Researcher: The target is the carrier domain of yeast mitochondrial acyl carrier protein: DQVSQRVIDVIKAFDKNSPNIANKQISSDTQFHKDLGLDSLDTVELLVAIEEEFDIEIPDKVADELRSVGETVDYIASNP

The starting antibody Fv is: VH: QVQLQESGPGLVAPSQSLSITCTVSGFSLTSYNVNWVRQPPGKGLEWLGMILKDGNTGYNSALKSRLSISKDNSKSQVFLKMNSLHTDDTARYYCAREEENRLDYWGQGTTVTVSS VL: DIVLTQSPASLSASVGETVTITCRASGNVFAVLAWYQQKQGKSPQLLVYYADDLEDGVPSRFSGSGSGTQYSLKINSLQPDDFGSYYCQHLLMPSTFGGGTKLEIK

Co-folded model of the target and the binder:
């Protein structure tokens, strides 16, 4: 859907110079650390980029729960 | 100090409309969301809906066609309207302030009885 | 809509005991979950938010835990004032409450 594609586009733009992201097929099951190799700092920076794309704020407690593309999409859809 | 107070009609006939006013003090309606919750006698809490600080609203899916929430920021009042009342709508109705995903202050509630 | 299922629906316990109430969500609520206490004839009062943050003024014998779809409220060393009803609520849109847990003195 549109939310999923926008999240994927942000991820690809976030690290477009990385072969791990540029060549990967990203799906809802894709995990930030396990599948994309993002450490904790990378993940925080990615979630900031997502906040900017959707004009939302992700509380720190919620950010700790967002480990995959799918979880992030689900949160955005349930927090208009 | 933060306070919320509900004021409603008490007794209402079926098929009529319910209007309840929540008057708030100690905070601005432009800075906090307000939620409406009801509790039928002897039963649990049921979320009805909310109005955000920016004026957008959200509603309980099962009741959405009968509910309307609005506010007047300058009067510090939030309004709940429910149409087409049934006896099952008999309950205590609460308004509550929402801060950072929690309902931290509640009114005392007002009882509405729907009966012929 | 996300359904919250509380267990148990009722519970009898003695002063001094430790009890745990659970709240299970039909979908991920991302720790956006609060717990409330309601004494008979009174308005609900907030105890815990974001699953495990204790509201100011709430005794430390209350604690929350959980993530994803599984959440719990624990009350250590029950006091007489702790008896009443307890509700979980998730505050994603649309919000829902759990069915409640009545905690009675044994």
């Amino acid at each position: 859907d549109q939310v999923s594609q926008r999240v994927i586009d942000v991820i690809k733009a976030f690290d477009k110079n990385s072969p791990n992201i540029a060549n990967k097929q990203i799906s809802s099951d894709t995990q930030f650390h396990k599948d994309l190799g993002l450490d904790s700092l990378d993940t925080v920076e990615l979630l900031v980029a997502i906040e900017e794309e959707f004009d939302i704020e992700i509380p720190d407690k919620v950010a700790d729960e967002l480990r995959s593309v799918g979880e992030t999409v689900d949160y955005i859809a349930s927090n208009p | 100090q933060v306070q919320l107070q509900e004021s409603g009609p008490g007794l209402v006939a079926p098929s009529q409309s319910l209007s309840i006013t929540c008057t708030v003090s100690g905070f601005s309606l432009t800075s906090y969301n307000v939620n409406w919750v009801r509790q039928p006698p002897g039963k649990g809490l049921e979320w009805l809906g909310m109005i955000l600080k920016d004026g957008n609203t959200g509603y309980n899916s099962a009741l959405k066609s009968r509910l309307s929430i609005s506010k007047d920021n300058s009067k510090s009042q939030v309004f709940l309207k429910m149409n087409s009342l049934h006896t099952d709508d008999t309950a205590r109705y609460y308004c509550a302030r929402e801060e950072e995903n929690r309902l931290d202050y509640w009114g005392q509630g007002t009882t509405v009885t729907v009966s012929s | 809509d996300i359904v919250l299922t509380q267990s148990p629906a009722s519970l009898s316990a003695s002063v001094g005991e430790t009890v745990t109430i659970t709240c299970r969500a039909s979908g991920n609520v991302f720790a956006v979950l609060a717990w409330y206490q309601q004494k008979q004839g009174k308005s609900p009062q907030l105890l815990v938010y974001y699953a495990d943050d204790l509201e100011d003024g709430v005794p430390s014998r209350f604690s929350g835990s959980g993530s994803g779809t599984q959440y719990s409220l624990k009350i250590n060393s029950l006091q007489p004032d702790d008896f009443g009803s307890y509700y979980c609520q998730h505050l994603l849109m649309p919000s829902t409450f759990g069915g409640g847990t009545k905690l009675e003195i044994k």

Where do they meet?

Modeller: All structures and binding outcomes here are computed, not measured. Numbering runs sequentially along each chain, and antibody residues are marked VH or VL.

The target site includes helical Lys61, Val62, Glu65, Glu71, Asp74, Tyr75 and Ser78, and loop residues Pro59, Leu66, Asn79 and Pro80. Initially, VL Phe30 rests against Glu65, Leu66, Glu71, Asp74 and Tyr75, while VL Ala31 and framework VL Gly68 meet Glu65. VL Tyr50 covers Pro59 and Lys61, and VL Asp52 and VL Asp53 form salt bridges with that lysine. VL Leu92 and VL Met93 lie along Tyr75, Ser78 and Pro80. Each candidate is compared with the template, the best design so far.

Researcher: Characterise the binding outcome of VH Glu98Met with VL Phe30Tyr.

Modeller: Improved predicted binding, so this becomes the template. In CDR-L1, the tyrosine keeps the phenylalanine's contacts and adds a hydrogen bond to target Asp74, a natural partner for a hydroxyl. In CDR-H3, the glutamate had no stable contact, whereas methionine grazes target Pro80. VH Met50 also settles against that proline, though VL Tyr50 leaves target Lys61. Either change could account for the gain.

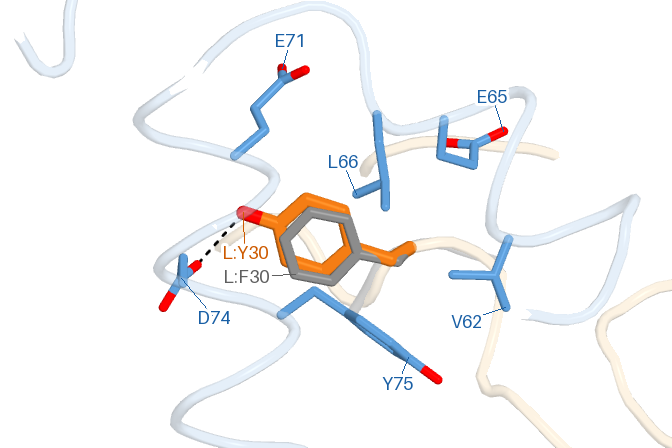
VL Phe30Tyr near target Glu65, Asp74 and Tyr75, with the old side chain gray, the new one orange and target residues blue. Dashes in these pictures mark polar contacts in a single prediction; the text counts only contacts that most of the models share.

Researcher: Briefly: VH Arg102Tyr and binding?

Modeller: It improves the prediction and is carried forward. Neither residue holds a contact with the target from this CDR-H3 position, but VH Met98 now sits properly against target Pro80. The benefit may be indirect, through the loop's shape.

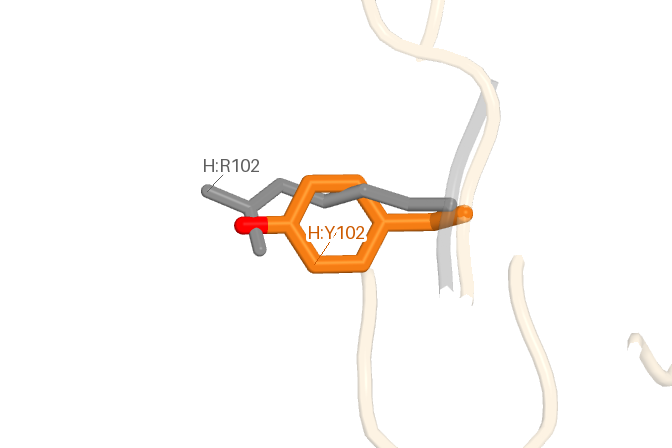
VH Arg102Tyr, with no target residue near enough to draw.

Researcher: Is VL Tyr30Leu a gain-of-affinity substitution?

Modeller: No, predicted affinity falls sharply. Leucine still meets target Glu65, Leu66 and Glu71, but loses Tyr75 and Asp74, hydrogen bond included. VH Met50 and VH Met98 also leave target Pro80. VL Val32 picks up target Tyr75, yet leucine seems too small to replace a ring spanning the patch.

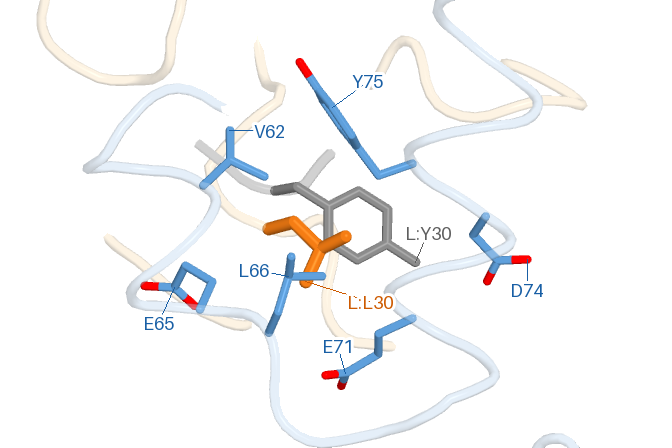
VL Tyr30Leu amid target Glu65, Leu66, Asp74 and Tyr75.

Researcher: How would you characterise VH Leu52Ile with VL Leu92Tyr?

Modeller: Severely impaired predicted binding, with no reliable placement on the target. In the template, VH Leu52 in CDR-H2 touches target Pro80, and VL Leu92 in CDR-L3 fits against target Tyr75, Ser78 and Asn79. Altered branching or a bulky ring could spoil those fits, but the pair doesn't reveal which.

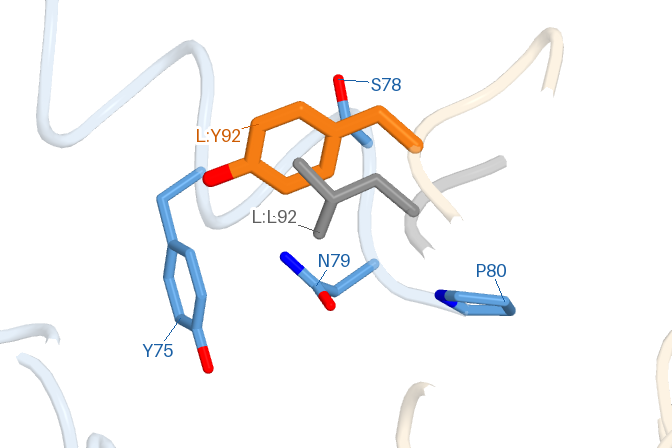
VL Leu92Tyr beside target Tyr75, Ser78, Asn79 and Pro80.

Researcher: In short, VL Tyr50Phe plus VL Asp52Glu?

Modeller: They impair modelled binding. Both lie in CDR-L2. Phenylalanine covers target Pro59 and Val62 as tyrosine did, and the longer glutamate keeps the salt bridge to target Lys61. The contacts don't explain the decline.

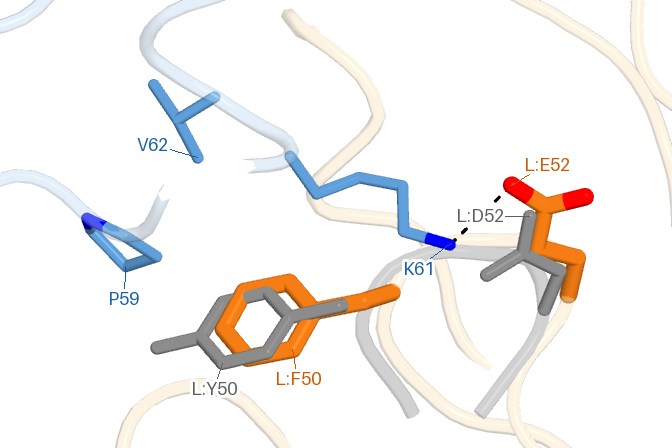
VL Tyr50Phe and VL Asp52Glu near target Pro59, Lys61 and Val62.

Researcher: Does VL Leu92Ile gain affinity?

Modeller: No, the prediction is far worse, and the complex has no dependable arrangement. Isoleucine matches leucine in size and hydrophobicity but branches closer to the backbone. Since this change comes alone, it suggests that the fit against target Tyr75, Ser78 and Asn79 depends on precise shape.

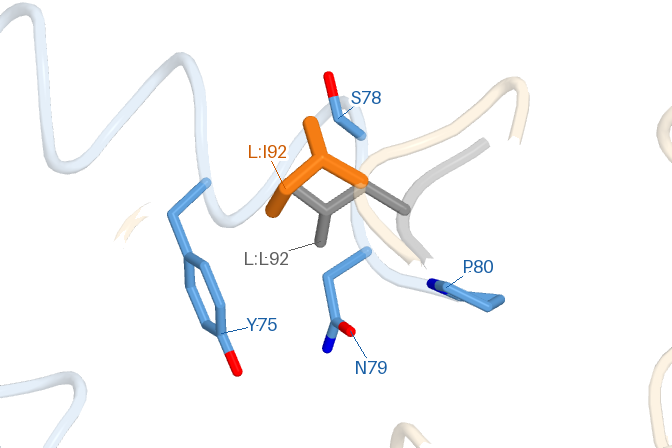
VL Leu92Ile next to target Tyr75, Ser78 and Asn79.

Researcher: What is the outcome of VL Asp53Gly with VL Leu91Phe?

Modeller: Much weaker predicted binding. Glycine gives up a CDR-L2 salt bridge to target Lys61. In CDR-L3, leucine only brushed target Pro80, and the larger phenylalanine merely brushes that and Ser78. Despite new packing by VL Val32 and VL Met93, VH Met98 loses target Pro80 and VL Leu92 loses target Asn79. The missing side chain, the added bulk or both may be responsible.

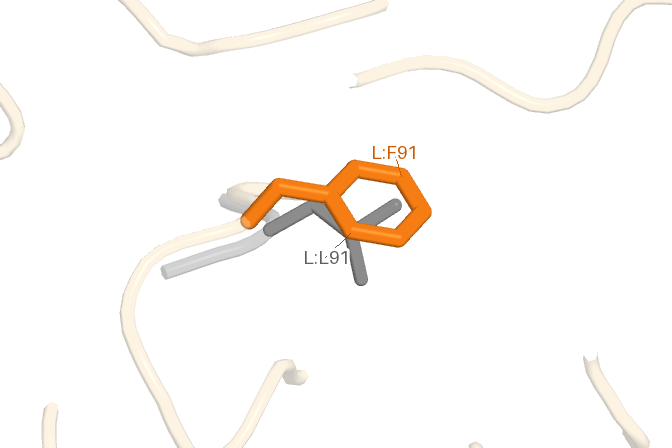
VL Leu91Phe, with no target residue within drawing range.

Researcher: Briefly: VL Ala31Gly?

Modeller: It impairs computed binding. This CDR-L1 alanine rests against target Glu65, which glycine hardly reaches. Removing the methyl probably leaves a small gap and may loosen the loop.

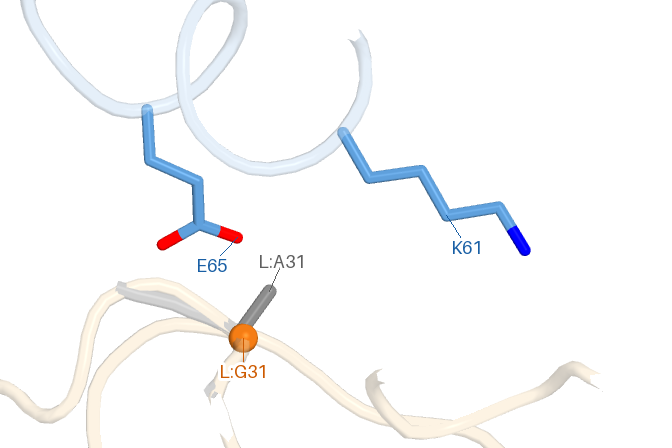
VL Ala31Gly near target Lys61 and Glu65.

Researcher: Do VL Tyr50Thr and VL Leu92Gln raise affinity?

Modeller: No, expected affinity drops steeply, and no credible binding position emerges. Small threonine replaces the ring over target Pro59 and Val62, while polar glutamine replaces the leucine against target Tyr75. Both plausibly sacrifice hydrophobic packing, though their effects can't be separated.

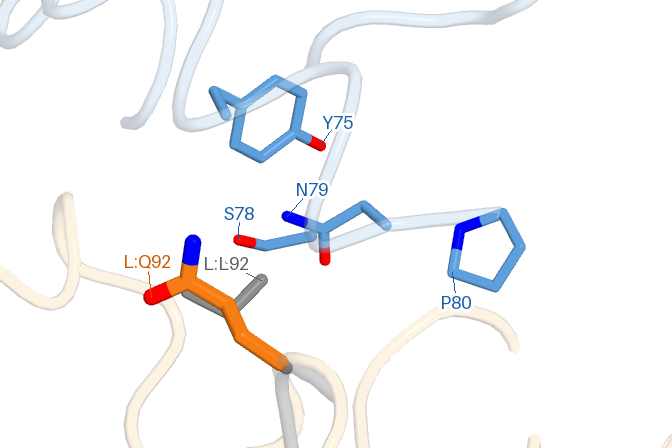
VL Leu92Gln alongside target Tyr75, Ser78 and Asn79.

Researcher: Characterise VH Asn101His together with VL Leu91Met.

Modeller: Improved predicted binding, and both join the template. In CDR-H3, asparagine hydrogen-bonded to target Asn79. Histidine keeps that bond, adds one to target Tyr75 and lies against Pro59, as a ring with polar nitrogens can. VL Met91 only skims target Pro80, like the leucine before it. VL Tyr50 regains target Lys61, while VL Leu92 loses target Asn79. The contacts point to histidine, but it isn't isolated here.

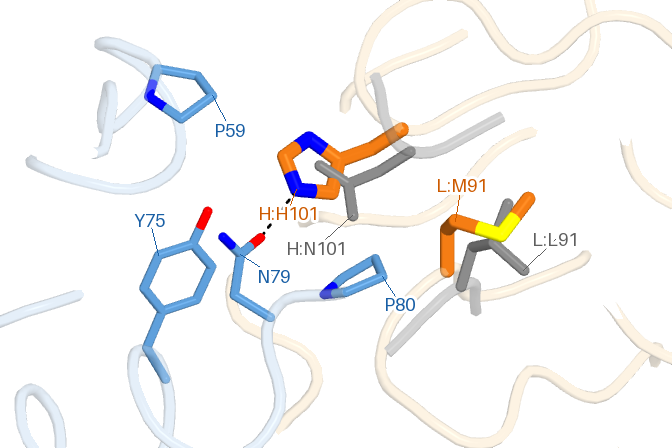
VH Asn101His and VL Leu91Met with target Pro59, Tyr75, Asn79 and Pro80.

Researcher: And VL Tyr30Phe with VL Asp53Ile, briefly?

Modeller: Little effect on predicted binding, so the template stays. Phenylalanine keeps the ring's packing without the bond to target Asp74. Isoleucine trades the salt bridge for packing against target Lys61, whose side chain has a hydrocarbon stretch. Neither polar contact looks indispensable, although the changes could offset each other.

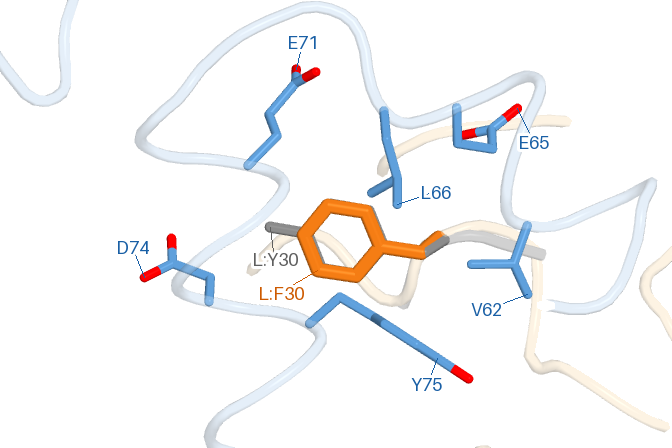
VL Tyr30Phe among target Glu65, Leu66, Asp74 and Tyr75.

Researcher: On this template, is VL Tyr30Leu a gain in affinity?

Modeller: No, again a large predicted loss. Target Asp74 and Tyr75 are out of leucine's reach. VH Asn33, VH Met98 and VH Glu100 pick up target Asn79, but VH Met50 and VH Met98 leave target Pro80, and VH His101 leaves target Pro59. The ring may help position the whole Fv.

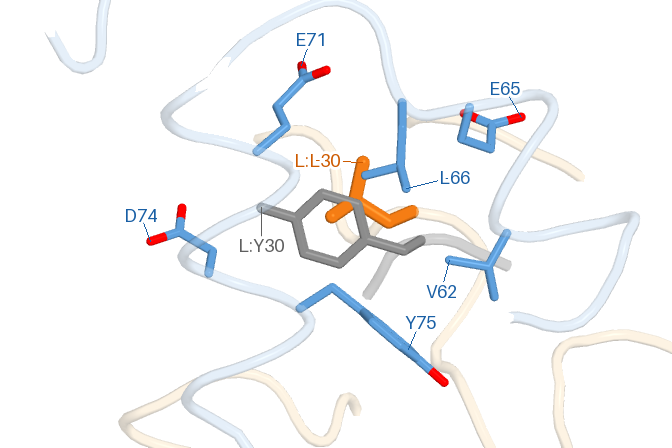
VL Tyr30Leu facing target Leu66, Glu71, Asp74 and Tyr75.

Researcher: Describe the binding outcome of VL Ala31Tyr.

Modeller: Strongly impaired, by prediction. Tyrosine extends the alanine's contact with target Glu65 to Lys61, and VL Tyr50 gains a backbone hydrogen bond to that lysine. However, VL Tyr30 and VL Gly68 both lose target Glu65, and VH His101 loses target Pro59. The ring probably displaces its neighbours. With glycine also worse, the space seems suited to a methyl.

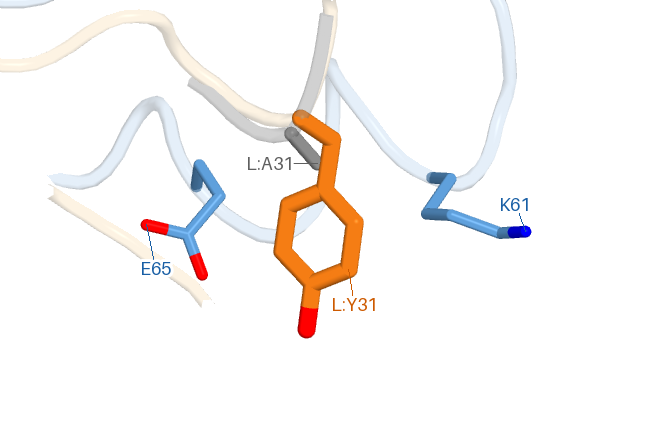
VL Ala31Tyr beside target Lys61 and Glu65.

Researcher: Briefly: VH Met98Ser with VL Tyr30Phe?

Modeller: They greatly impair modelled binding. Short, polar serine loses methionine's contact with target Pro80, and phenylalanine drops the bond to target Asp74. VH Met50 leaves the proline too, VH His101 loses its bond to target Tyr75, and VH Glu100 approaches the like charge of target Glu57. Phenylalanine was tolerated in another pairing, which casts suspicion on serine without settling the matter.

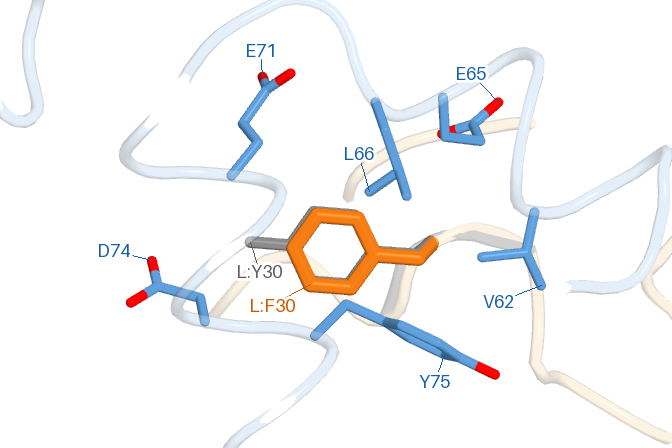
VL Tyr30Phe near target Glu71, Asp74 and Tyr75.

Researcher: Is affinity gained by VH His101Asn with VL Tyr30Phe?

Modeller: No, computed affinity is much lower. Asparagine only grazes target Asn79, giving up histidine's hydrogen bonds and its contact with Pro59. VH Met98 comes away from target Pro80, and phenylalanine again lacks the bond to Asp74. This supports a role for histidine, though the two losses may compound.

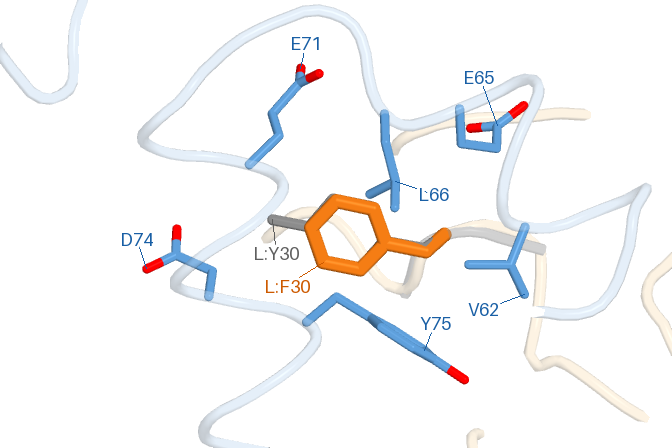
VL Tyr30Phe with target Glu65, Asp74 and Tyr75.

Researcher: Characterise the outcome of VL Tyr30His with VL Tyr50Arg.

Modeller: Heavily impaired predicted binding, with no trustworthy docked structure. Histidine puts a smaller, more polar ring on the patch around target Leu66 and Tyr75. Arginine replaces the ring over target Pro59 and Lys61, and might repel that lysine. Either could be the cause.

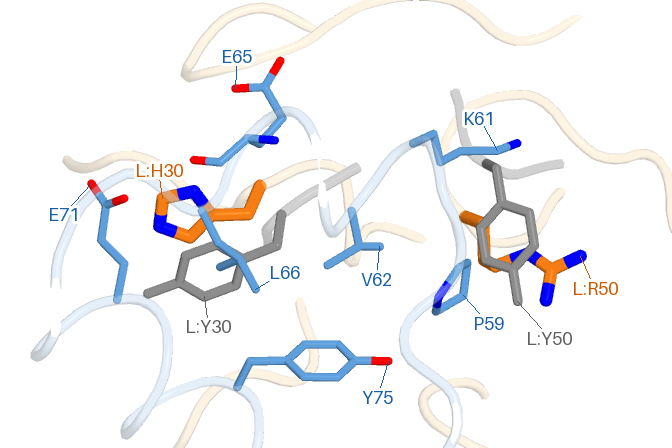
VL Tyr30His and VL Tyr50Arg near target Pro59, Lys61, Leu66 and Tyr75.

Researcher: In brief, VL Tyr30Val with VL Met91Leu?

Modeller: They impair expected binding. Valine touches target Val62, Glu65, Leu66 and Glu71 but misses Asp74 and Tyr75. Where methionine skimmed target Pro80, VL Leu91 makes a backbone hydrogen bond to Ser78. VH Asn33 and VH Met50 also gain contacts around target Ser78, while the VH methionines lose Pro80 and VH His101 loses Pro59. This resembles the shift seen with VL Tyr30Leu, although the penalty is smaller and can't be assigned to valine alone.

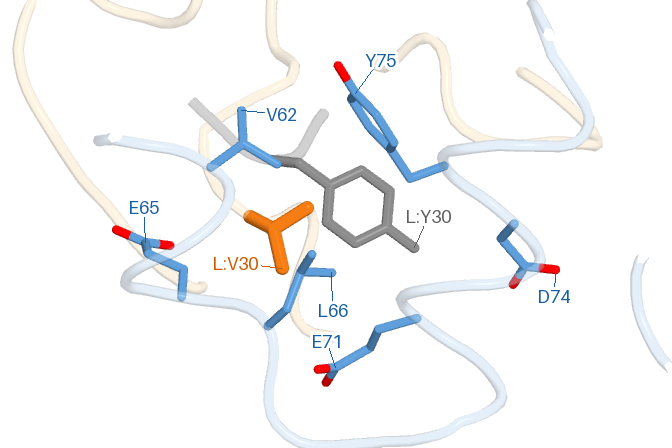
VL Tyr30Val near target Val62, Glu65, Leu66 and Glu71.

Researcher: Which design comes out best overall?

Modeller: The one carrying VH Glu98Met, VH Asn101His, VH Arg102Tyr, VL Phe30Tyr and VL Leu91Met. Its interface is modelled with confidence, and its predicted binding is far better than at the start. Its sequence is: VH: QVQLQESGPGLVAPSQSLSITCTVSGFSLTSYNVNWVRQPPGKGLEWLGMILKDGNTGYNSALKSRLSISKDNSKSQVFLKMNSLHTDDTARYYCARMEEHYLDYWGQGTTVTVSS VL: DIVLTQSPASLSASVGETVTITCRASGNVYAVLAWYQQKQGKSPQLLVYYADDLEDGVPSRFSGSGSGTQYSLKINSLQPDDFGSYYCQHMLMPSTFGGGTKLEIK

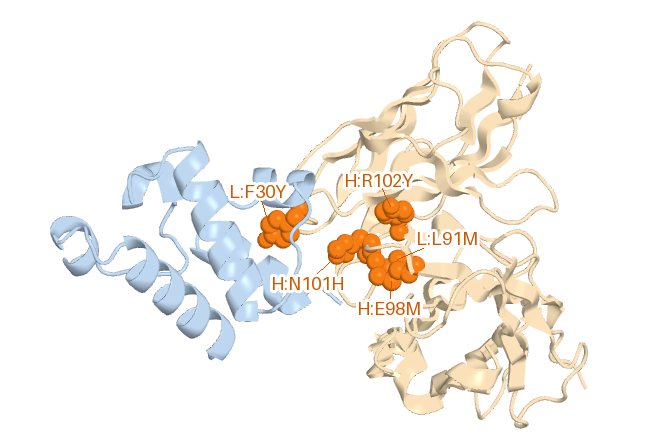
The final complex, with the target pale blue, the Fv pale orange and side chains differing from the start as orange spheres.

Researcher: What does this target want from a binder?

Modeller: The predictions favor a large aromatic ring at VL 30, spanning target Glu65, Leu66, Glu71, Asp74 and Tyr75. Tyrosine adds a hydrogen bond, though the ring appears to matter more. Beside it they favor alanine at VL 31, and against target Tyr75 and Ser78, leucine at VL 92.

Around target Pro80, the favored design gathers hydrophobic VH Met50, VH Leu52, VH Met98 and VL Met93. VH His101 links target Pro59, Tyr75 and Asn79, and VH Tyr102 seems to help indirectly. Target Lys61 is met by VL Tyr50, VL Asp52 and VL Asp53, though the last salt bridge may be replaceable by packing.

The predictions argue against aliphatic side chains at VL 30, glycine or a bulky ring at VL 31, and even isoleucine at VL 92. Less certainly, since the changes came in pairs, they discourage replacing VL Tyr50 or shrinking VH Met98 or VH His101. Above all, avoid adding a contact at the cost of those its neighbours already make.